# Shaping a nanobody for a DUF465 domain-containing protein

The target, a DUF465 domain-containing protein from Fundidesulfovibrio: MFSWIVKRFKNLVSLRRQARDTAPAAFLDLSREMRELAEIAARVWPEEPAFQERVRGIREEMDQLDQLTAKPEFRMLPLKKRLELRESLIHSKTQLMDTVSTAPSPTSRPQ

The starting nanobody, numbered sequentially along its chain: QVQLQESGGGLVQAGGSLRLSCAVSGSTSNIYAYDWYRQAPGKQRELVASLLLSRRTNYADSVKGRFTITRDNAKNTVYLQMNSLKPEDTAVYYCHADRLGDGGTVADEEYWGQGTQVTVSS

Here is the predicted structure of the unmutated complex.
């Protein structure tokens, strides 16, 4: 009986945490972080076409995300779908961070 | 409303390549995921590749490294590049999209294309 009660409380805490992490506000925070990271990437590599193209793509994708999260219907999406969207954004953020941190520094090249 | 139309299927020899196209029309701004499914005769339909918003991709183990899903935003077209094709890849391939509903009681809408046949001969 106590084990069942503890398991029920853990499940409720997990669901509440997941609902918070997939609310519109959480996606707006991720969108802002992605735009900021994209701006850093654009300044670190101003003459790298691949980074500049990716930065433009990120801005377009985050504009679409912001529009989706502003709709009342967004909260009605199944939790599973909202979690998948969240994981996609975190994955993309991690990849962009790794790309920026592994890029050669412009100041380390001959001028 | 969204319409999906596949093209590019056909007959190809093992080891060959094909590129499937899925033309997407209608109200596309609410689409948050695109997928390719396939169904061989007598088998259940299986997910082959998915492309989520922010370009994250996932692949079935049986096609990983051989198939690539991409999207061309300017053309509103989703592609499946299929390389190193095997007879086991023979199936009808379906384009699929997940869309956020507009003001209705259904928030999560799904759309399917009609399918395109891919036949890989040995």
């Amino acid at each position: 009986m106590f084990s069942w009660i503890v398991k029920r409380f853990k499940n409720l805490v997990s669901l509440r945490r997941q609902a918070r992490d997939t609310a519109p506000a959480a996606f707006l925070d991720l969108s802002r972080e992605m735009r900021e990271l994209a701006e850093i990437a654009a300044r670190v590599w101003p003459e790298e076409p691949a980074f500049q193209e990716r930065v433009r793509g990120i801005r377009e994708e985050m504009d679409q995300l912001d529009q989706l999260t502003a709709k009342p219907e967004f909260r009605m999406l199944p939790l599973k779908k909202r979690l998948e969207l969240r994981e996609s954004l975190i994955h993309s953020k991690t990849q962009l961070m790794d790309t920026v941190s592994t890029a050669p520094s412009p100041t380390s090249r001959p001028q | 409303q969204v319409q999906l139309q596949e093209s590019g299927g056909g007959l190809v020899q093992a080891g060959g390549s094909l590129r499937l196209s899925c033309a997407v029309s209608g109200s596309t701004s609410n689409i948050y995921a695109y997928d390719w499914y396939r169904q061989a005769p007598g088998k259940q339909r299986e997910l082959v590749a998915s492309l989520l918003l922010s370009r994250r991709t996932n692949y079935a183990d049986s096609v990983k490294g051989r198939f690539t899903i991409t999207r061309d935003n300017a053309k509103n077209t989703v592609y499946l590049q299929m390389n190193s094709l095997k007879p086991e890849d023979t199936a009808v391939y379906y384009c699929h999209a997940d869309r956020l509903g507009d003001g209705g009681t259904v928030a999560d809408e799904e759309y399917w294309g009609q399918g395109t046949q891919v036949t890989v001969s040995s």

All structures and binding effects here are computed predictions, not experimental measurements.

## 1. G103S, G104R and D108L

Can you tell whether G103S, G104R and D108L together improve or worsen predicted binding? They improve it greatly, giving a new working design.

All three sit in the binder's CDR3 loop. D108L gives up a salt bridge to target K81, but leucine keeps contact with target L77 and K81 and adds P78, a largely greasy patch that plausibly suits it. R104 rests against target E73, which the glycine only grazed, while position 103 loses its backbone hydrogen bond to E73. Elsewhere, binder R56 gains a salt bridge to target E87 and a hydrogen bond to H91. No single swap can take the credit.

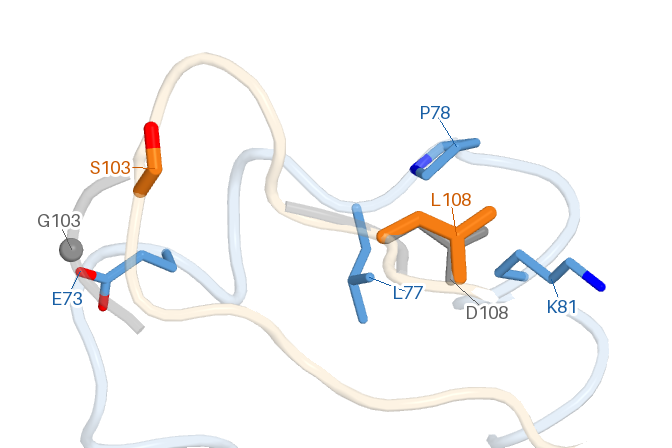
D108L and G103S near target E73, L77, P78 and K81, with old side chains gray, new ones orange and target residues blue. The close-ups each come from a single predicted structure, whose polar contacts are dashed; the description keeps to bonds found in a majority of the models.

## 2. S54D

Is S54D, in CDR2, bad news for predicted binding? Yes, very bad, and the working design keeps its serine.

Binder S54 hydrogen-bonds to target S92 and the backbone of S88. With aspartate, the nanobody has no reliable modelled placement. A charged side chain that cannot donate hydrogen bonds is probably a poor substitute for this small hydroxyl.

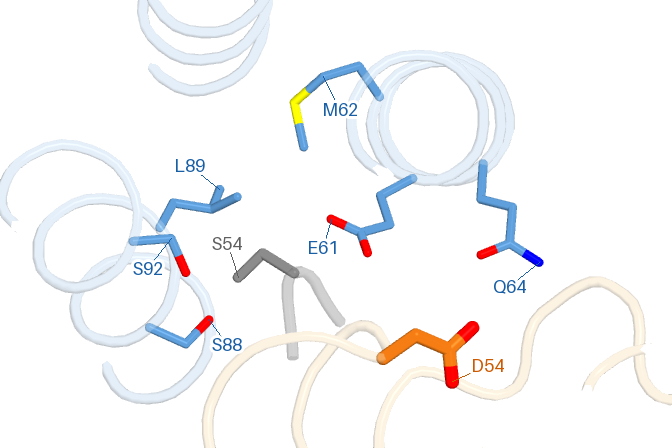
S54D laid onto the earlier pose, near target E61, S88, L89 and S92.

## 3. L100I

Would L100I be a gain or a loss for predicted binding? A large loss, so leucine stays.

Binder L100, in CDR3, nestles among target L68, K71, E73, F74 and L77. Isoleucine is just as large and greasy, yet the variant cannot be docked with confidence. It branches closer to the backbone, which suggests that shape matters in this pocket.

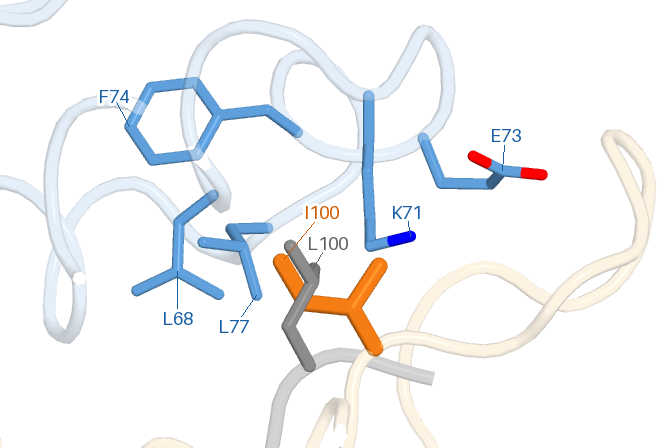
L100I among target L68, K71, E73, F74 and L77.

## 4. L52K

Does L52K improve or worsen predicted binding? It improves it, and lysine joins the working design.

Both side chains lie against target E84 and S88, and the only added contact is between binder R55 and target R54. Lysine's long stem can preserve the packing while its positive tip may suit the acidic E84, although no salt bridge appears.

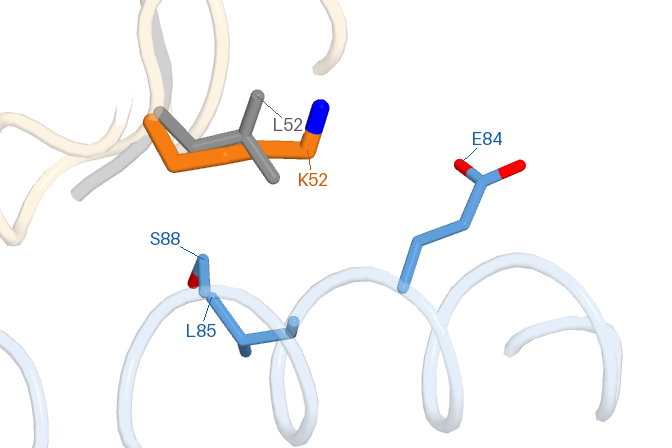
L52K beside target E84, L85 and S88.

## 5. S54V, R55G and L108R

Are S54V, R55G and L108R together bad news for modelled binding? Yes, the drop is large, and all are discarded.

No trustworthy pose emerges. Valine lacks the hydroxyl that binder S54 offers to target S88 and S92, glycine cannot make R55's salt bridge to target E61, and arginine at 108 would bring positive charge near target K81. Any of these could be responsible.

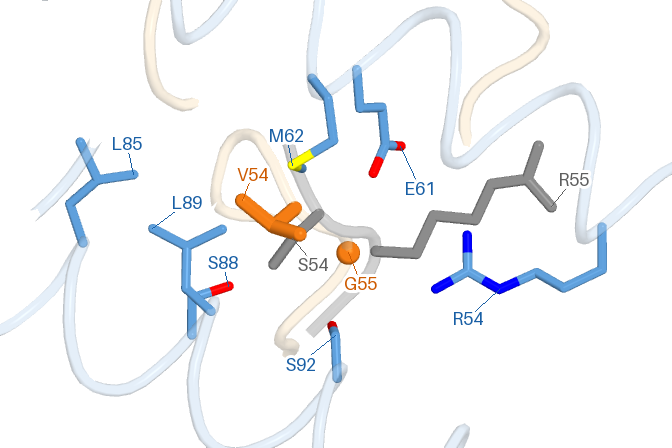
S54V and R55G near target R54, E61, S88 and S92.

## 6. D102Y

Would D102Y count as a predicted gain or loss? A heavy loss, and aspartate remains.

Binder D102, in CDR3, forms a salt bridge with target K71. Tyrosine replaces that negative charge with a bulky ring, and the binding pose becomes uncertain. The charge pair may matter, though bulk could also be the problem.

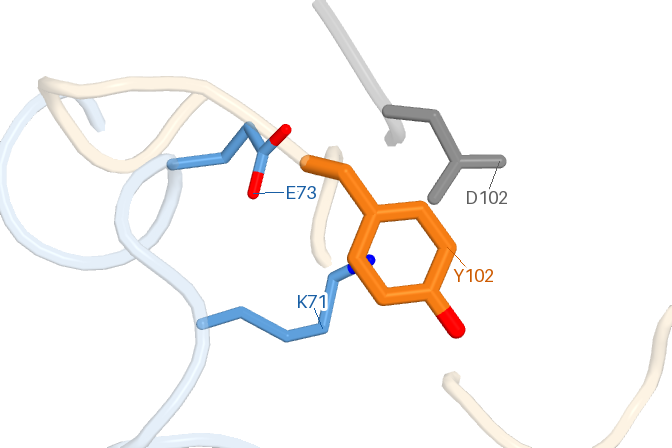
D102Y laid onto the earlier pose, beside target K71 and E73.

## 7. S103K

Can you tell whether S103K improves or worsens predicted binding? Neither; it looks neutral, so the working design is unchanged.

Binder S103 only brushes target E73, and lysine does the same. An opposite charge nearby seems to offer little here, where the side chain hardly engages the target.

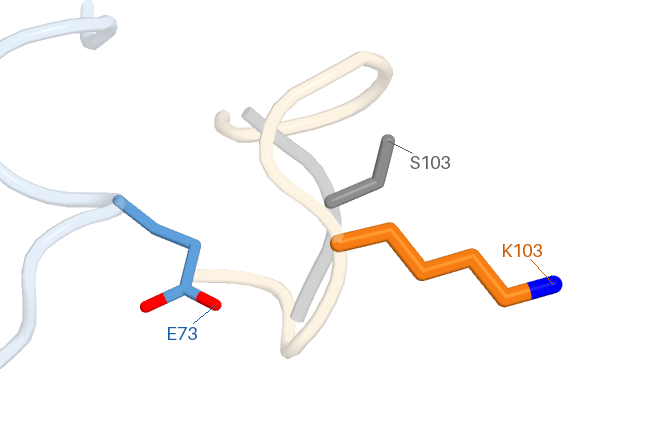
S103K near target E73.

## 8. L53V

Is L53V bad news for predicted binding? Yes, it is far worse, and leucine is retained.

Binder L53, in CDR2, presses against target L65. The shorter valine loses that contact and merely skims target E61, Q64 and L85, while binder S54 loses a hydrogen bond to target S92. Leucine's reach appears necessary to seat this loop.

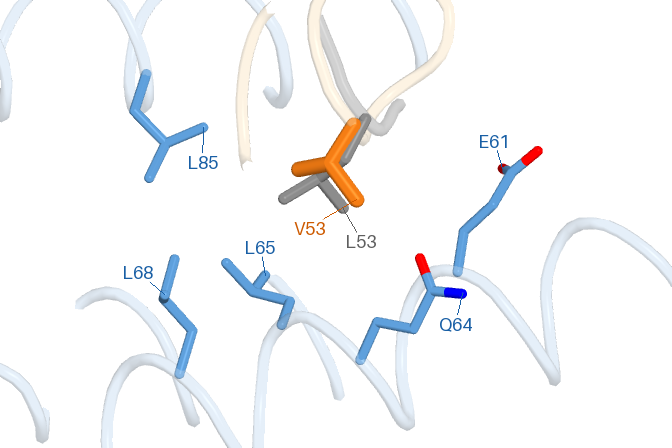
L53V near target E61, Q64, L65 and L85.

## 9. R55F, L100F and L108V

Would R55F, L100F and L108V together bring a gain or a loss in modelled binding? A large loss, so none is kept.

The variant finds no dependable position on the target. It removes the charge that pairs with target E61, puts a ring into the pocket by target L68 and F74, and shortens the side chain covering target L77 and P78. Their separate effects cannot be untangled.

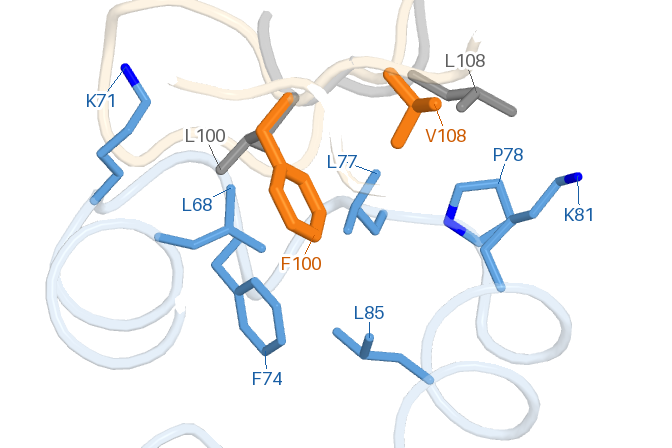
L100F and L108V laid onto the earlier pose, near target L68, F74, L77 and P78.

## 10. R56L

Does R56L improve or worsen predicted binding? Neither; it comes out about level, and arginine stays.

Binder R56, in CDR2, salt-bridges target E87 and hydrogen-bonds to H91. Leucine gives up both, lying instead against target E61, S88 and L89, with a backbone hydrogen bond to E61. Binder S54 loses its bonds to target S88, while binder N30 gains one to target K71. The new contacts seem to offset the old.

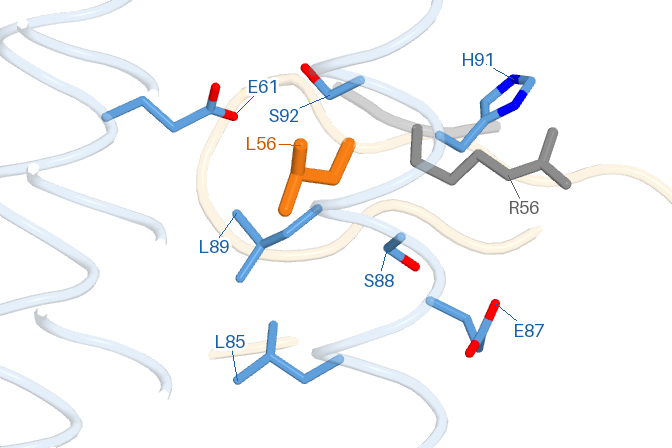
R56L near target E61, E87, S88, L89 and H91.

## 11. R55T

Is R55T bad news for predicted binding? Yes, it is plainly worse and is not adopted.

Binder R55 salt-bridges target E61, despite lying near the like-charged target R54. Threonine still hydrogen-bonds to E61, but the charge pairing is gone, and binder K52 and S54 lose contacts with target S88. Any relief from repulsion apparently fails to cover those costs.

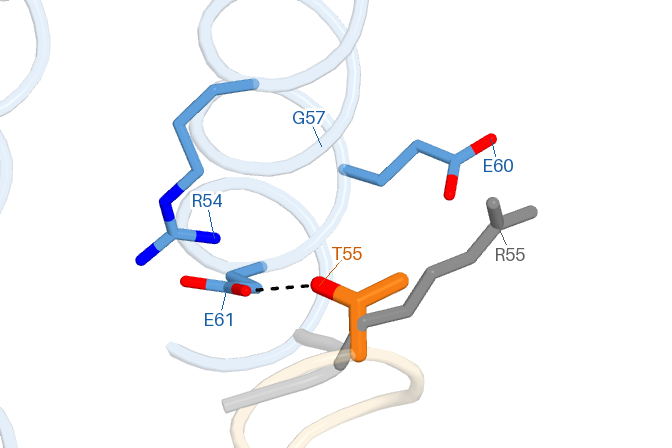
R55T near target R54 and E61, with the old binder laid onto the new pose.

## 12. S54Y, R56F and G101Y

Would S54Y, R56F and G101Y be a gain or a loss for predicted binding? A large loss, leaving the working design as it is.

Binder Y54 leans on target Q64 and loses the serine's hydrogen bonds to S88 and S92. F56 leaves target E87 and H91 for E61, M62, L89 and S92, while Y101, like the glycine before it, scarcely meets the target. The salt bridge from binder D102 to target K71 also disappears. Together, the rings seem to trade well-matched polar contacts for less useful packing.

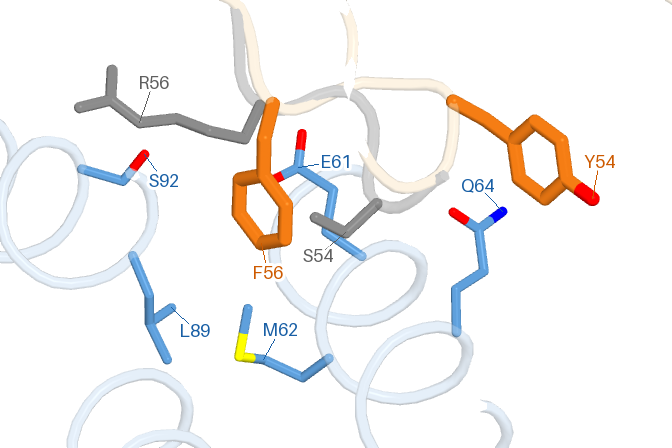
R56F and S54Y near target E61, M62, Q64, L89 and S92, with the old binder laid onto the new pose.

## 13. S103G

Can you tell whether S103G, restoring the starting residue, improves or worsens predicted binding? It worsens it greatly, so serine remains.

The variant has no convincing pose, which serine's faint contact with target E73 does not explain. Since lysine is tolerated here, glycine may leave the loop too flexible. Any such effect must depend on the other swaps, because the starting nanobody docks with glycine at this position.

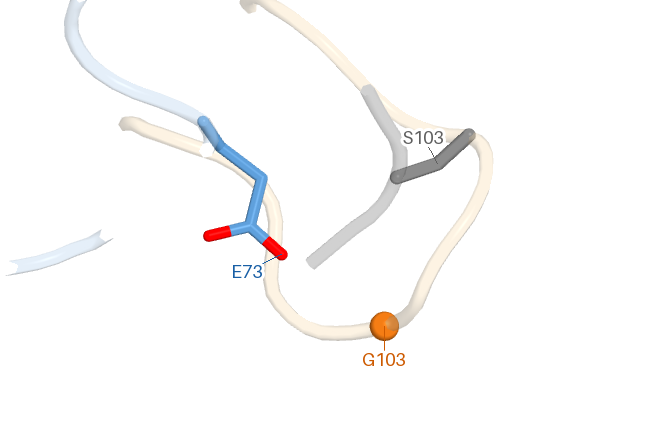
S103G laid onto the earlier pose, near target E73.

## 14. R55K, R56D and A107V

Are R55K, R56D and A107V bad news for modelled binding? Yes, they make it worse and are set aside.

Binder K55 keeps the salt bridge to target E61 but loses arginine's packing. D56 still touches target S88 and H91, yet cannot pair with the acidic E87. In CDR3, V107 meets target E73, M76 and L77 just as alanine does. The charge reversal is a suspect, but is not tested alone.

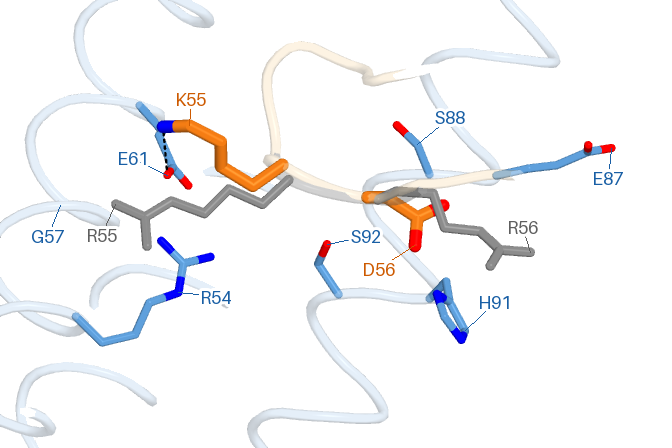
R56D and R55K near target R54, E61, E87 and H91.

## 15. R55Y

Would R55Y be a predicted gain or loss? A loss, and arginine holds its place.

Tyrosine lies against target G57 and E61, hydrogen-bonding to E60 and, through its backbone, to E61. As with threonine, the salt bridge disappears, and binder K52 and S54 lose contacts with target S88. The new hydrogen bonds seem insufficient compensation.

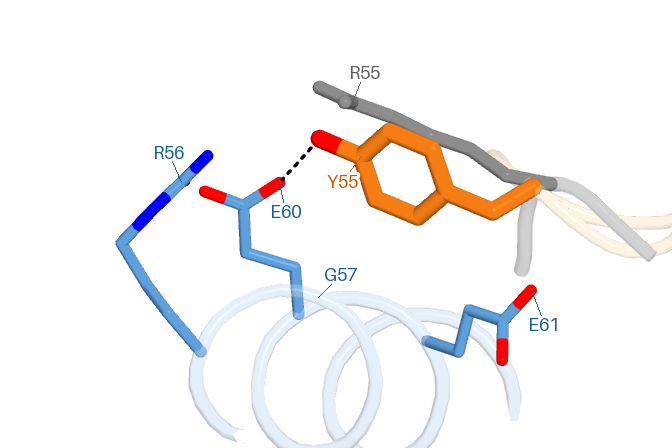
R55Y near target G57, E60 and E61, with the old binder laid onto the new pose.

## 16. R55S

Does R55S improve or worsen predicted binding? It worsens it, so the swap is dropped.

Serine hydrogen-bonds to target E61 but offers no charge, and binder S54 loses bonds to target S88 and S92. Threonine, tyrosine and serine all fall short, suggesting that arginine both pairs with E61 and helps position its neighbor.

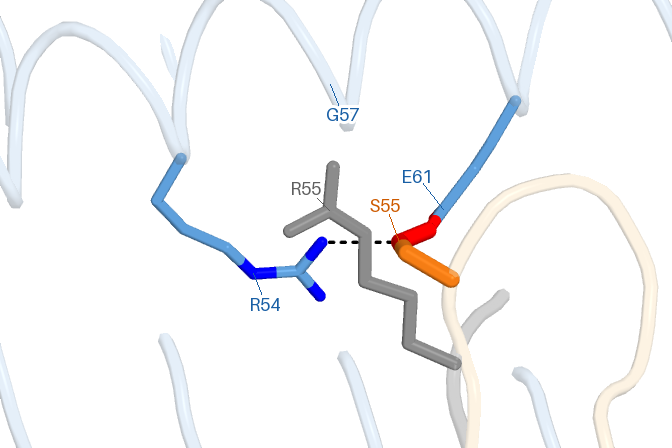
R55S near target R54, G57 and E61.

## 17. D98W, R104L and L108Y

Are D98W, R104L and L108Y bad news for predicted binding? Yes, very bad, and none is carried forward.

The modelled complex is too uncertain to read. Tryptophan removes the charge with which binder D98, in CDR3, pairs with target K81, and tyrosine may crowd target L77 and P78. Binder R104 only skirts target P72, E73 and M76 in the working design. The blame cannot be assigned to one swap.

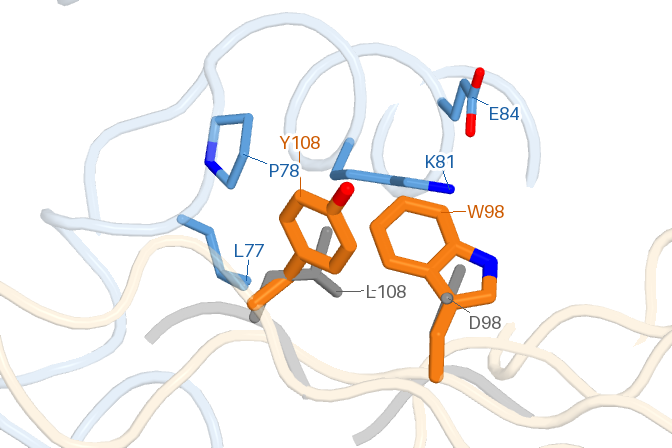
L108Y and D98W laid onto the earlier pose, near target L77, P78, K81 and E84.

## What this target wants

The best design overall comes from trial 4 and carries L52K, G103S, G104R and D108L. It has a confidently modelled interface and is predicted to bind far better than the start.

Its sequence is: QVQLQESGGGLVQAGGSLRLSCAVSGSTSNIYAYDWYRQAPGKQRELVASLKLSRRTNYADSVKGRFTITRDNAKNTVYLQMNSLKPEDTAVYYCHADRLGDSRTVALEEYWGQGTQVTVSS

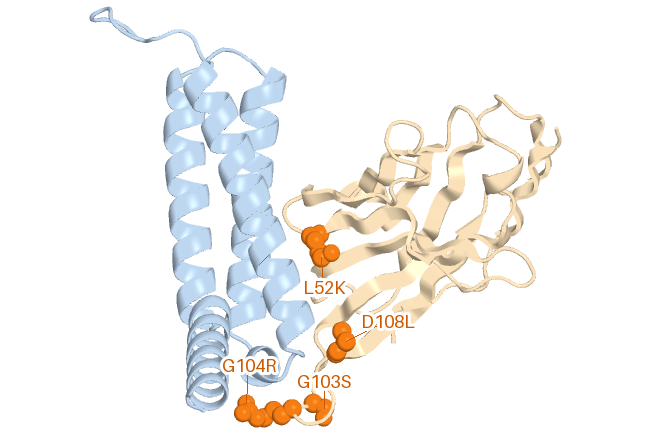
The whole final complex, with the target pale blue, the binder pale orange and side chains that differ from the start as orange spheres.

In CDR2, the predictions favor lysine at 52 beside target E84, leucine at 53 reaching target L65, a small hydroxyl at 54 for target S88 and S92, and arginine at 55 for target E61. Position 56 accepts either arginine or leucine, through different contacts.

In CDR3, they favor leucine at 100 in the pocket lined by target L68, F74 and L77, and aspartate at 102 opposite target K71. Binder D98 pairs with target K81, while A107 and L108 cover the patch from target M76 to P78, though none of these three is tested alone. In CDR1, binder N30 and Y32 add packing against target L68, K71 and L77.

The predictions argue against isoleucine at 100, valine at 53, aspartate at 54, neutral replacements at 55, tyrosine at 102 and, in this design, glycine at 103. Every trial that adds an aromatic ring fares worse, though often alongside other swaps. Overall, this target appears to prefer closely fitted leucines bordered by complementary charges.